# Minibinder substitutions against a bacterial VRR-NUC domain-containing protein

Target sequence: MASIEEIIEDKAKRQLESLQIDYFTKTQPINTEIDSALSKYPSKSGGSGKNYPDIKLFLKTGELRKIPVMIEVKGTKGRLARFKNGEIENTNDKGELLFKNIGDYALNGAVHYANAILDYTHSYDEVIALGINATTRTTKAKILPQNMPFII

Starting design, a 70-residue minibinder: MLVYIVRRRSADDDDDEEKKDAKELLKLIRKLAKAFAKLFFPGSFTLRELSSSKTSDYENYLYEFEYEEE

Predicted complex (target, then binder):
Amino acid sequence: MASIEEIIEDKAKRQLESLQIDYFTKTQPINTEIDSALSKYPSKSGGSGKNYPDIKLFLKTGELRKIPVMIEVKGTKGRLARFKNGEIENTNDKGELLFKNIGDYALNGAVHYANAILDYTHSYDEVIALGINATTRTTKAKILPQNMPFII
Amino acid sequence: MLVYIVRRRSADDDDDEEKKDAKELLKLIRKLAKAFAKLFFPGSFTLRELSSSKTSDYENYLYEFEYEEE
């Protein structure tokens, strides 16, 4: 049986297809420059692995500008984002990476990827990080999105 | 769903071209978010800007698409 995250990810891919937006999956290369940048950042898990966004795509503005979008999906309740003082808490006060936050929260992981692209590419000066958090109930037809808490 | 936009600032930007590109980008993000909203049961999403900031090197924008079940 597919995990909740896999179900949400598959449905997101179907929506991208319905919009005729080309996308790249976790294992598909997007381009050499971005793939290299992702490999230069520490794995979001803090281990020896690589960074694999769940879904990657470009949005086009104007005629020639492409903006990379890094998408992360979480299927566990309460995993949309982790903030401290109104900011995404991917580092502690010393600037050290907080891998638990980066790995556990959808937006935090996506921002980790976006920062890698900004830090290690020359072609991209704007990146979008997109975090999706939702759960399913006992039926396949109902997916419940997770909103931010009332207080940030 | 949360959308975080980070943009490297440039001292020599054409302000009119940037404003036009930003409006187009927001339309595309809204369209994408609306498509993803269809993953869920009937309901609506309200776009909310949660924060924005500018440093010497970057501009950051955070948006929430808050789901409300019908």

Nothing here has been tested at the bench, and all structures and effects on binding are computed predictions.

## Round 1: R7N and D21Q

The binder changes from R to N at position 7 and from D to Q at position 21, and predicted binding is weaker. In the starting design, R7 on the first strand forms a salt bridge with target E126, and D21 in the helix forms one with target R65. The variant has no reliable pose to inspect. Neutralizing both charges plausibly costs those pairings, though neither substitution can be blamed individually. The starting design remains the current lead.

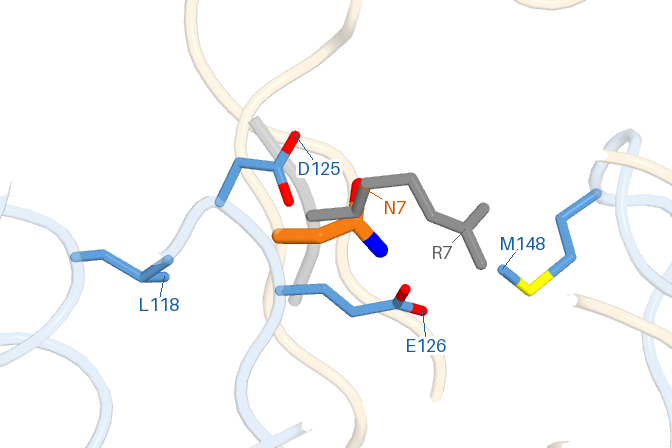
R to N at position 7 near target L118, D125, E126 and M148, with the old side chain gray, the new one orange and target residues blue. Dashes in these pictures mark polar contacts in a single prediction; a bond that most other predictions lack is treated as absent in the text.

## Round 2: R8Q and F40W

With R to Q at position 8 and F to W at position 40, the design scores below the current lead. Binder R8, on the first strand, hydrogen bonds to the backbone of target L118 and Y124, while F40, in the loop after the helix, rests against target A134, I143 and P145. Glutamine may be too short for the first job, or tryptophan too bulky for the second. The modelled complex is too uncertain to tell, and both are dropped.

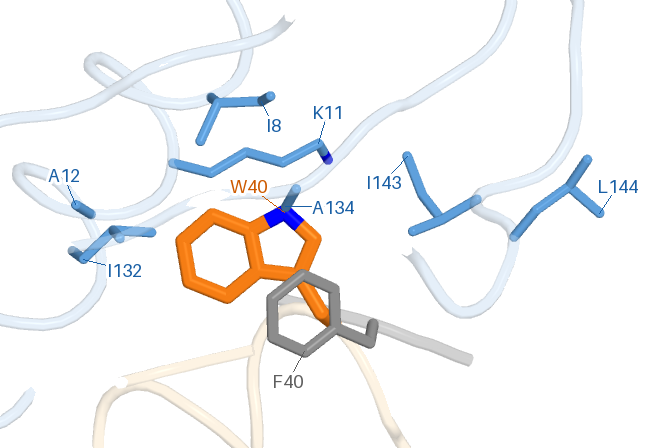
F to W at position 40, with target I8, K11, A12, I132, A134, I143 and L144.

## Round 3: Y4F

Y to F at position 4 is predicted to be neutral. Binder Y4, on the first strand, packs against target I88 and V111 and pairs with the backbone of A129, whereas phenylalanine contacts target L130 instead. The binder also loses the R7 salt bridge and the contacts between its E64 and target M148. These losses would suggest a penalty, so the contacts do not explain the even result. Y4 stays.

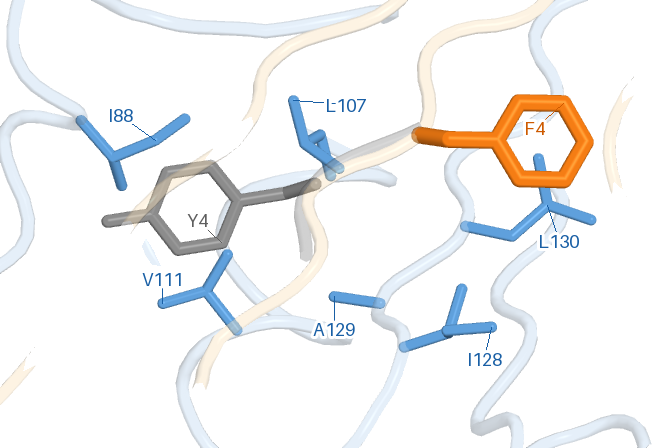
Y to F at position 4, with target I88, L107, V111, I128, A129 and L130.

## Round 4: V6I

Changing V to I at position 6 leaves the modelled interaction about the same. Both side chains touch target L118, and both residues hydrogen bond to V127 backbone to backbone. Isoleucine gives up packing on V127, while binder E24 gains a contact with target T61. Both amino acids are β-branched and suit a strand, which may be why the extra carbon matters little. The current lead keeps V6.

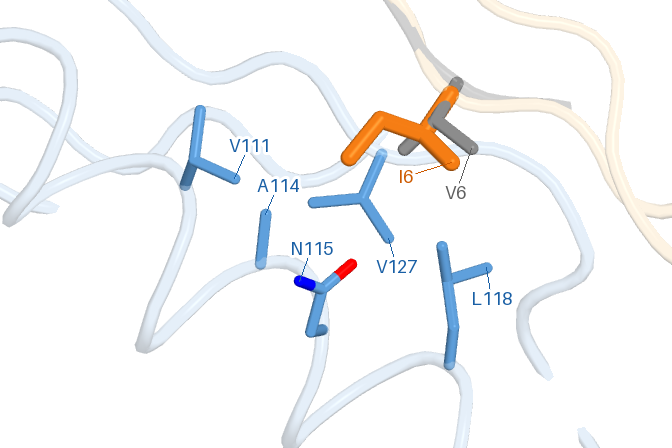
V to I at position 6, with target V111, A114, N115, L118 and V127.

## Round 5: V3L and F65Y

The modelled interaction gets weaker with V to L at position 3 and F to Y at position 65. Binder V3 lies against target L130, and F65, on the third strand, only grazes target N147. Leucine favors strands less than valine does, and tyrosine adds a polar hydroxyl, but without a dependable pose either explanation is a guess. Neither substitution is kept.

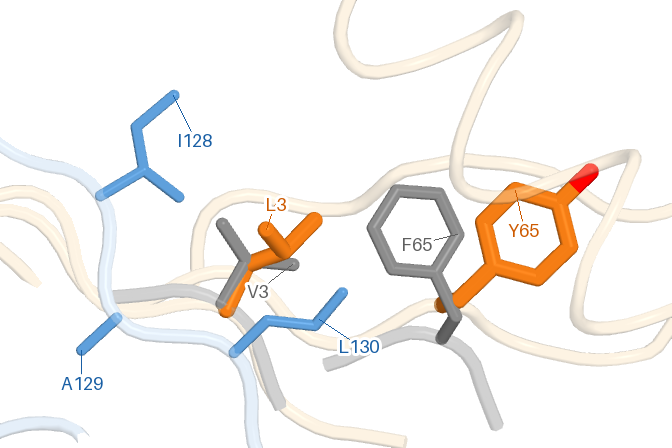
V to L at position 3 and F to Y at position 65, with target I128, A129 and L130.

## Round 6: E66K

E to K at position 66 makes predicted binding much stronger. This third-strand residue packs against target N147 both before and after, so its own contact does not explain the gain. The differences lie elsewhere: binder E24 meets target T61, F45 meets target P145, and E69 forms a salt bridge with target R137. Reversing the charge in the binder's acidic tail may ease repulsion within it and help it settle against the target. This variant becomes the current lead.

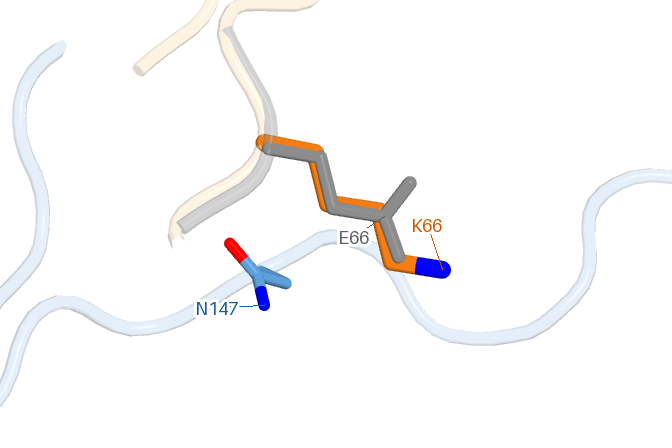
E to K at position 66, with target N147.

## Round 7: F40Y and F65K

Combining F to Y at position 40 with F to K at position 65 scores far below the current lead. Binder Y40 retains target A134 and hydrogen bonds to the backbone of N133, but leaves I143 and P145. K65 lies against target I152, where F65 had skimmed N147. On the first strand, binder I5 and V6 lose packing with target I128 and V127. New hydrogen bonds may be poor payment for lost hydrophobic contact, although the two substitutions cannot be separated. Both are discarded.

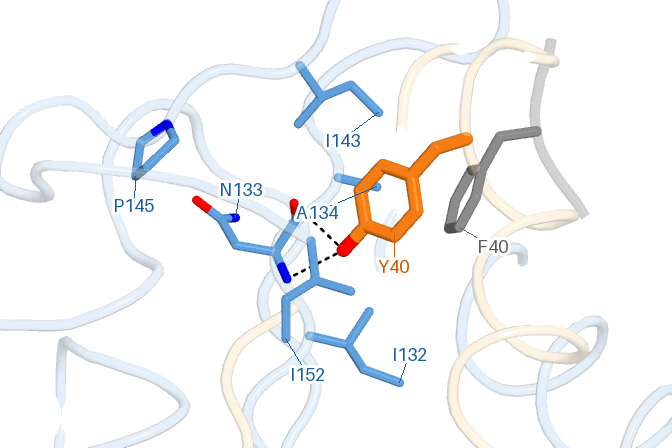
F to Y at position 40, with target I132, N133, A134, I143, P145 and I152.

## Round 8: F45Y

F to Y at position 45 is predicted to be deleterious. Binder F45, on the second strand, packs against target P145, a common pairing of an aromatic ring with proline. Tyrosine holds no lasting contact with the target, and binder E24 also comes away from target T61. The hydroxyl may need water or room that the packed position cannot supply. F45 is retained.

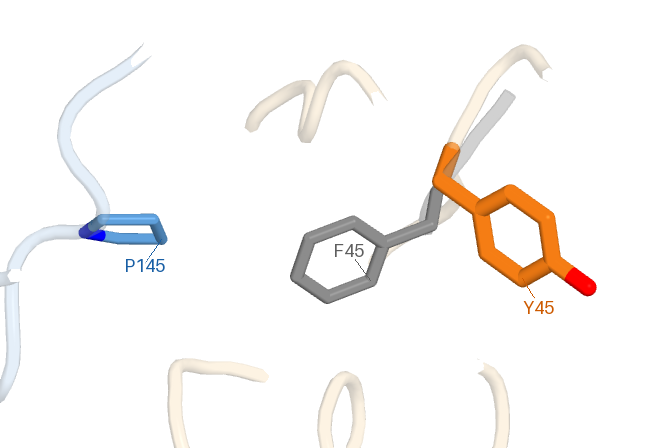
F to Y at position 45, with target P145.

## Round 9: L2Q and E64I

Predicted binding is much weaker after L to Q at position 2 and E to I at position 64. Binder L2, near the start of the first strand, sits among target L80, F83, L107 and M148. Glutamine keeps L80, L107 and the backbone pairing with G131, but loses F83 and M148. On the third strand, isoleucine cannot reproduce the hydrogen bond from E64 to the target M148 backbone and lies against target F150 instead. Both substitutions loosen the hold on M148, so either could contribute. The current lead is unchanged.

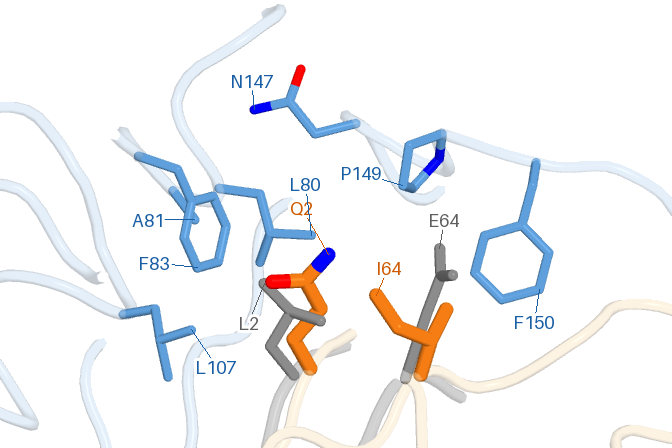
L to Q at position 2 and E to I at position 64, with target L80, A81, F83, L107, N147, P149 and F150.

## Round 10: L39I

With L to I at position 39, the modelled interaction gets stronger. At the end of the binder's helix, leucine touches target K11, A12 and Q15, and isoleucine keeps K11 and A12. Nearby, binder F41 gains a backbone hydrogen bond with target I143, while L2 loses target F83. The differently branched side chain may let the following loop line up better with the target strand. I39 joins K66 in the current lead.

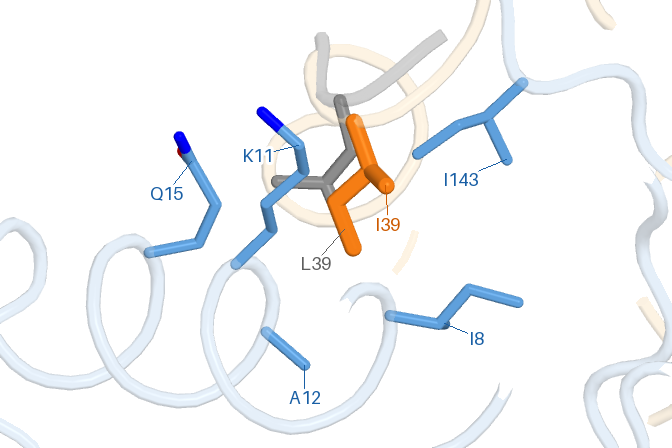
L to I at position 39, with target I8, K11, A12, Q15 and I143.

## Round 11: R8Y

R to Y at position 8 is predicted to be strongly deleterious. The backbone pairing with target D125 survives, but the packing on D125 and the hydrogen bond to the target L118 backbone disappear. Arginine is long and flexible, and its positive tip donates hydrogen bonds well to backbone carbonyls. A rigid ring probably cannot do the same, and a lack of reach would also fit glutamine in round 2. R8 stays.

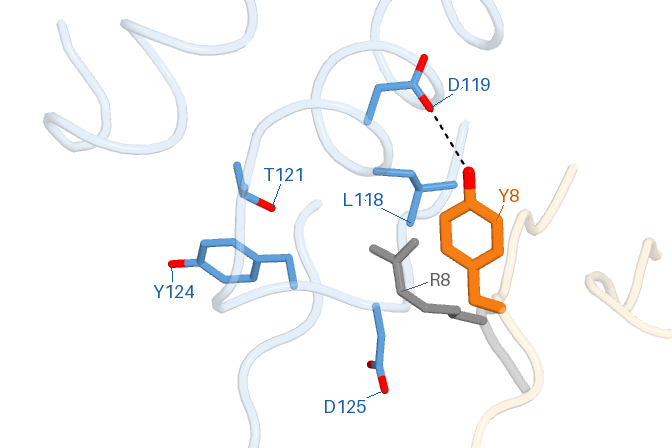
R to Y at position 8, with target L118, D119, T121, Y124 and D125.

## Round 12: L2A

The design with L to A at position 2 scores far below the current lead. Alanine still touches target L80 and L107 and pairs with the G131 backbone, but does not reach M148. Binder I5 also loses target I128. A methyl group probably leaves this hydrophobic pocket underfilled. Together with the glutamine in round 9, this suggests the site needs both bulk and nonpolar character, and L2 is kept.

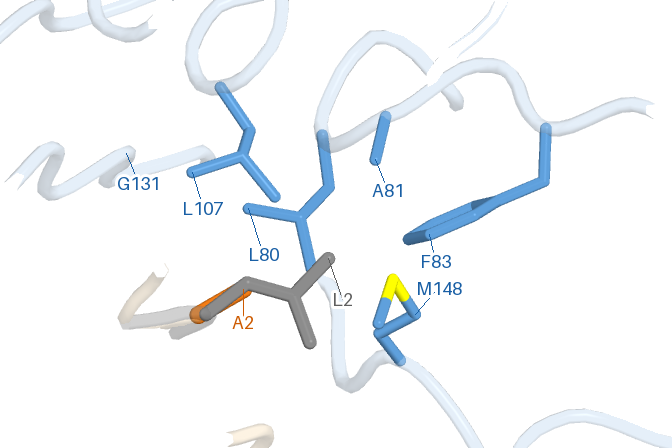
L to A at position 2, with target L80, A81, F83, L107, G131 and M148.

## Round 13: E64K

On changing E to K at position 64, the modelled interaction gets much weaker. Glutamate packs against target M148 and hydrogen bonds to its backbone, while lysine merely brushes target F150. The binder also loses contacts from K66 to target N147, Y67 to L144 and F41 to I143. Lysine cannot accept a hydrogen bond from a backbone amide, which may unseat this stretch. The same charge reversal that helped at position 66 is not carried forward here.

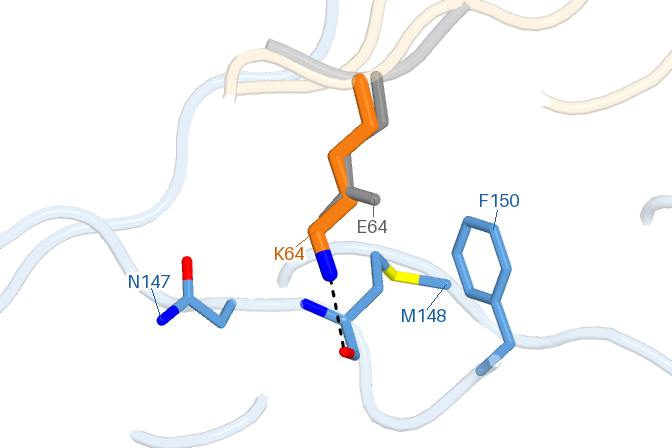
E to K at position 64, with target N147, M148 and F150.

## Round 14: R7E and F40L

R to E at position 7, together with F to L at position 40, leaves predicted binding much weaker. Binder E7 still lies against target E126, now placing like charges close together. L40 keeps only P145 of the target pocket that F40 fills, losing I132, A134 and I143, and binder F41 loses its backbone bond to I143. Repulsion and an underfilled pocket are both plausible causes, with their shares unknown. Neither substitution is adopted.

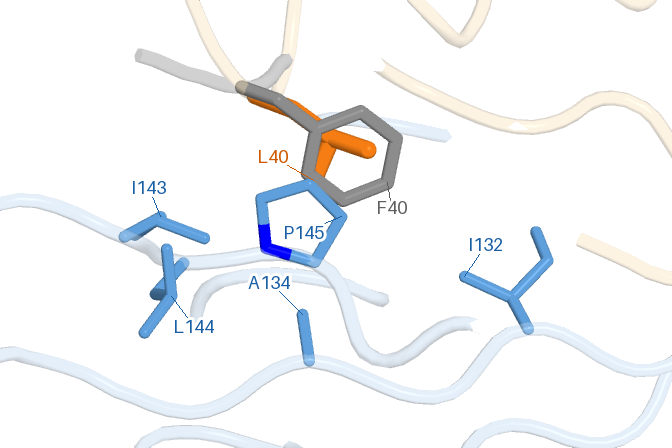
F to L at position 40, with target I132, A134, I143, L144 and P145.

## Round 15: E64N

E to N at position 64 scores far below the current lead. Asparagine lies against target F150 and makes neither of glutamate's contacts with M148, which binder L2 loses as well. Although asparagine can accept hydrogen bonds, it is shorter and uncharged. Isoleucine, lysine and asparagine all end up by F150, suggesting that glutamate's length and charge both matter. The M148 bond may not be the whole explanation, since round 3 loses it without penalty. E64 remains.

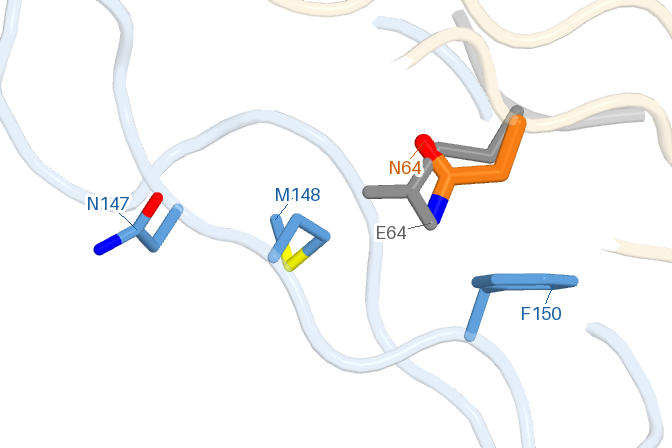
E to N at position 64, with target N147, M148 and F150.

## Round 16: V6K and S53T

V to K at position 6 and S to T at position 53 are together predicted to be beneficial. Binder K6 keeps the packing on target L118 and the backbone pairing with V127, and trades packing on V127 for a hydrogen bond to N115. Binder L2 regains target F83. Lysine offers a nonpolar stem with a polar tip, which isoleucine in round 4 lacks. Position 53, on the second strand, has no persistent target contact either way. K6 is therefore the more visible explanation, but T53 could help indirectly and neither is tested alone. Both are carried forward.

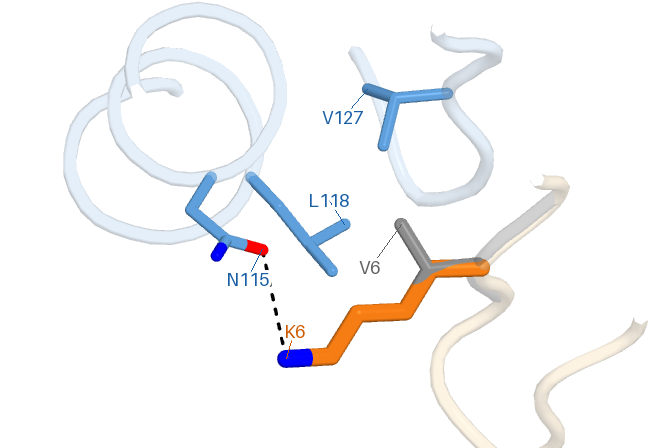
V to K at position 6, with target N115, L118 and V127.

## The resulting design

The best design overall comes from round 16 and carries V to K at position 6, L to I at position 39, S to T at position 53 and E to K at position 66. Its predicted binding is much stronger than that of the starting design, and its interface is modelled with confidence.

Final sequence: MLVYIKRRRSADDDDDEEKKDAKELLKLIRKLAKAFAKIFFPGSFTLRELSSTKTSDYENYLYEFKYEEE

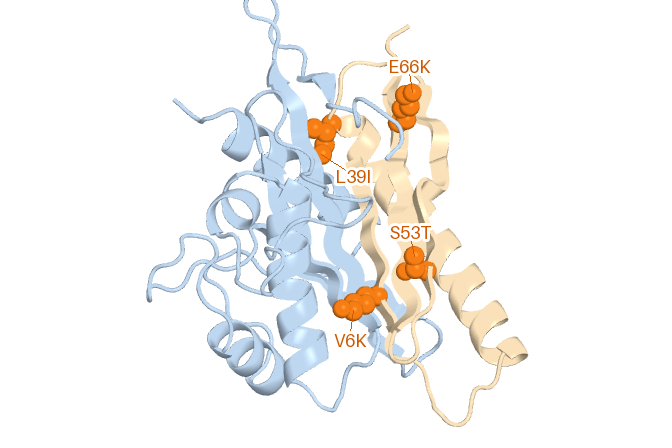
The whole final complex, with the target pale blue, the binder pale orange and side chains that differ from the start as orange spheres.

## What this target wants from a binder

The predictions favor a first strand that pairs with the target backbone at G131, A129, V127 and D125, through binder positions 2, 4, 6 and 8. Position 2 needs a substantial hydrophobic side chain such as leucine, and position 8 does best with arginine reaching the target L118 backbone. Position 4 accepts tyrosine or phenylalanine. Position 6 accepts valine or isoleucine, and the best design has lysine there, reaching target N115. Arginine at position 7 complements target E126, though it is only ever replaced alongside another residue.

The modelled helix lays nonpolar residues on the target, including binder L25 and F36, and isoleucine is preferred to leucine at position 39. Phenylalanine is favored at position 45 against target P145. It also appears best at position 40, in the pocket of target I132, A134, I143 and P145, although every alternative there comes with a second substitution. On the third strand, the predictions favor glutamate at position 64, bonded to the target M148 backbone, and lysine at position 66.

They argue against shrinking binder L2, putting tyrosine at position 8 or 45, and replacing E64. Less certainly, they also argue against a polar residue at position 2, a negative charge facing target E126, and changing the size or polarity of binder F40.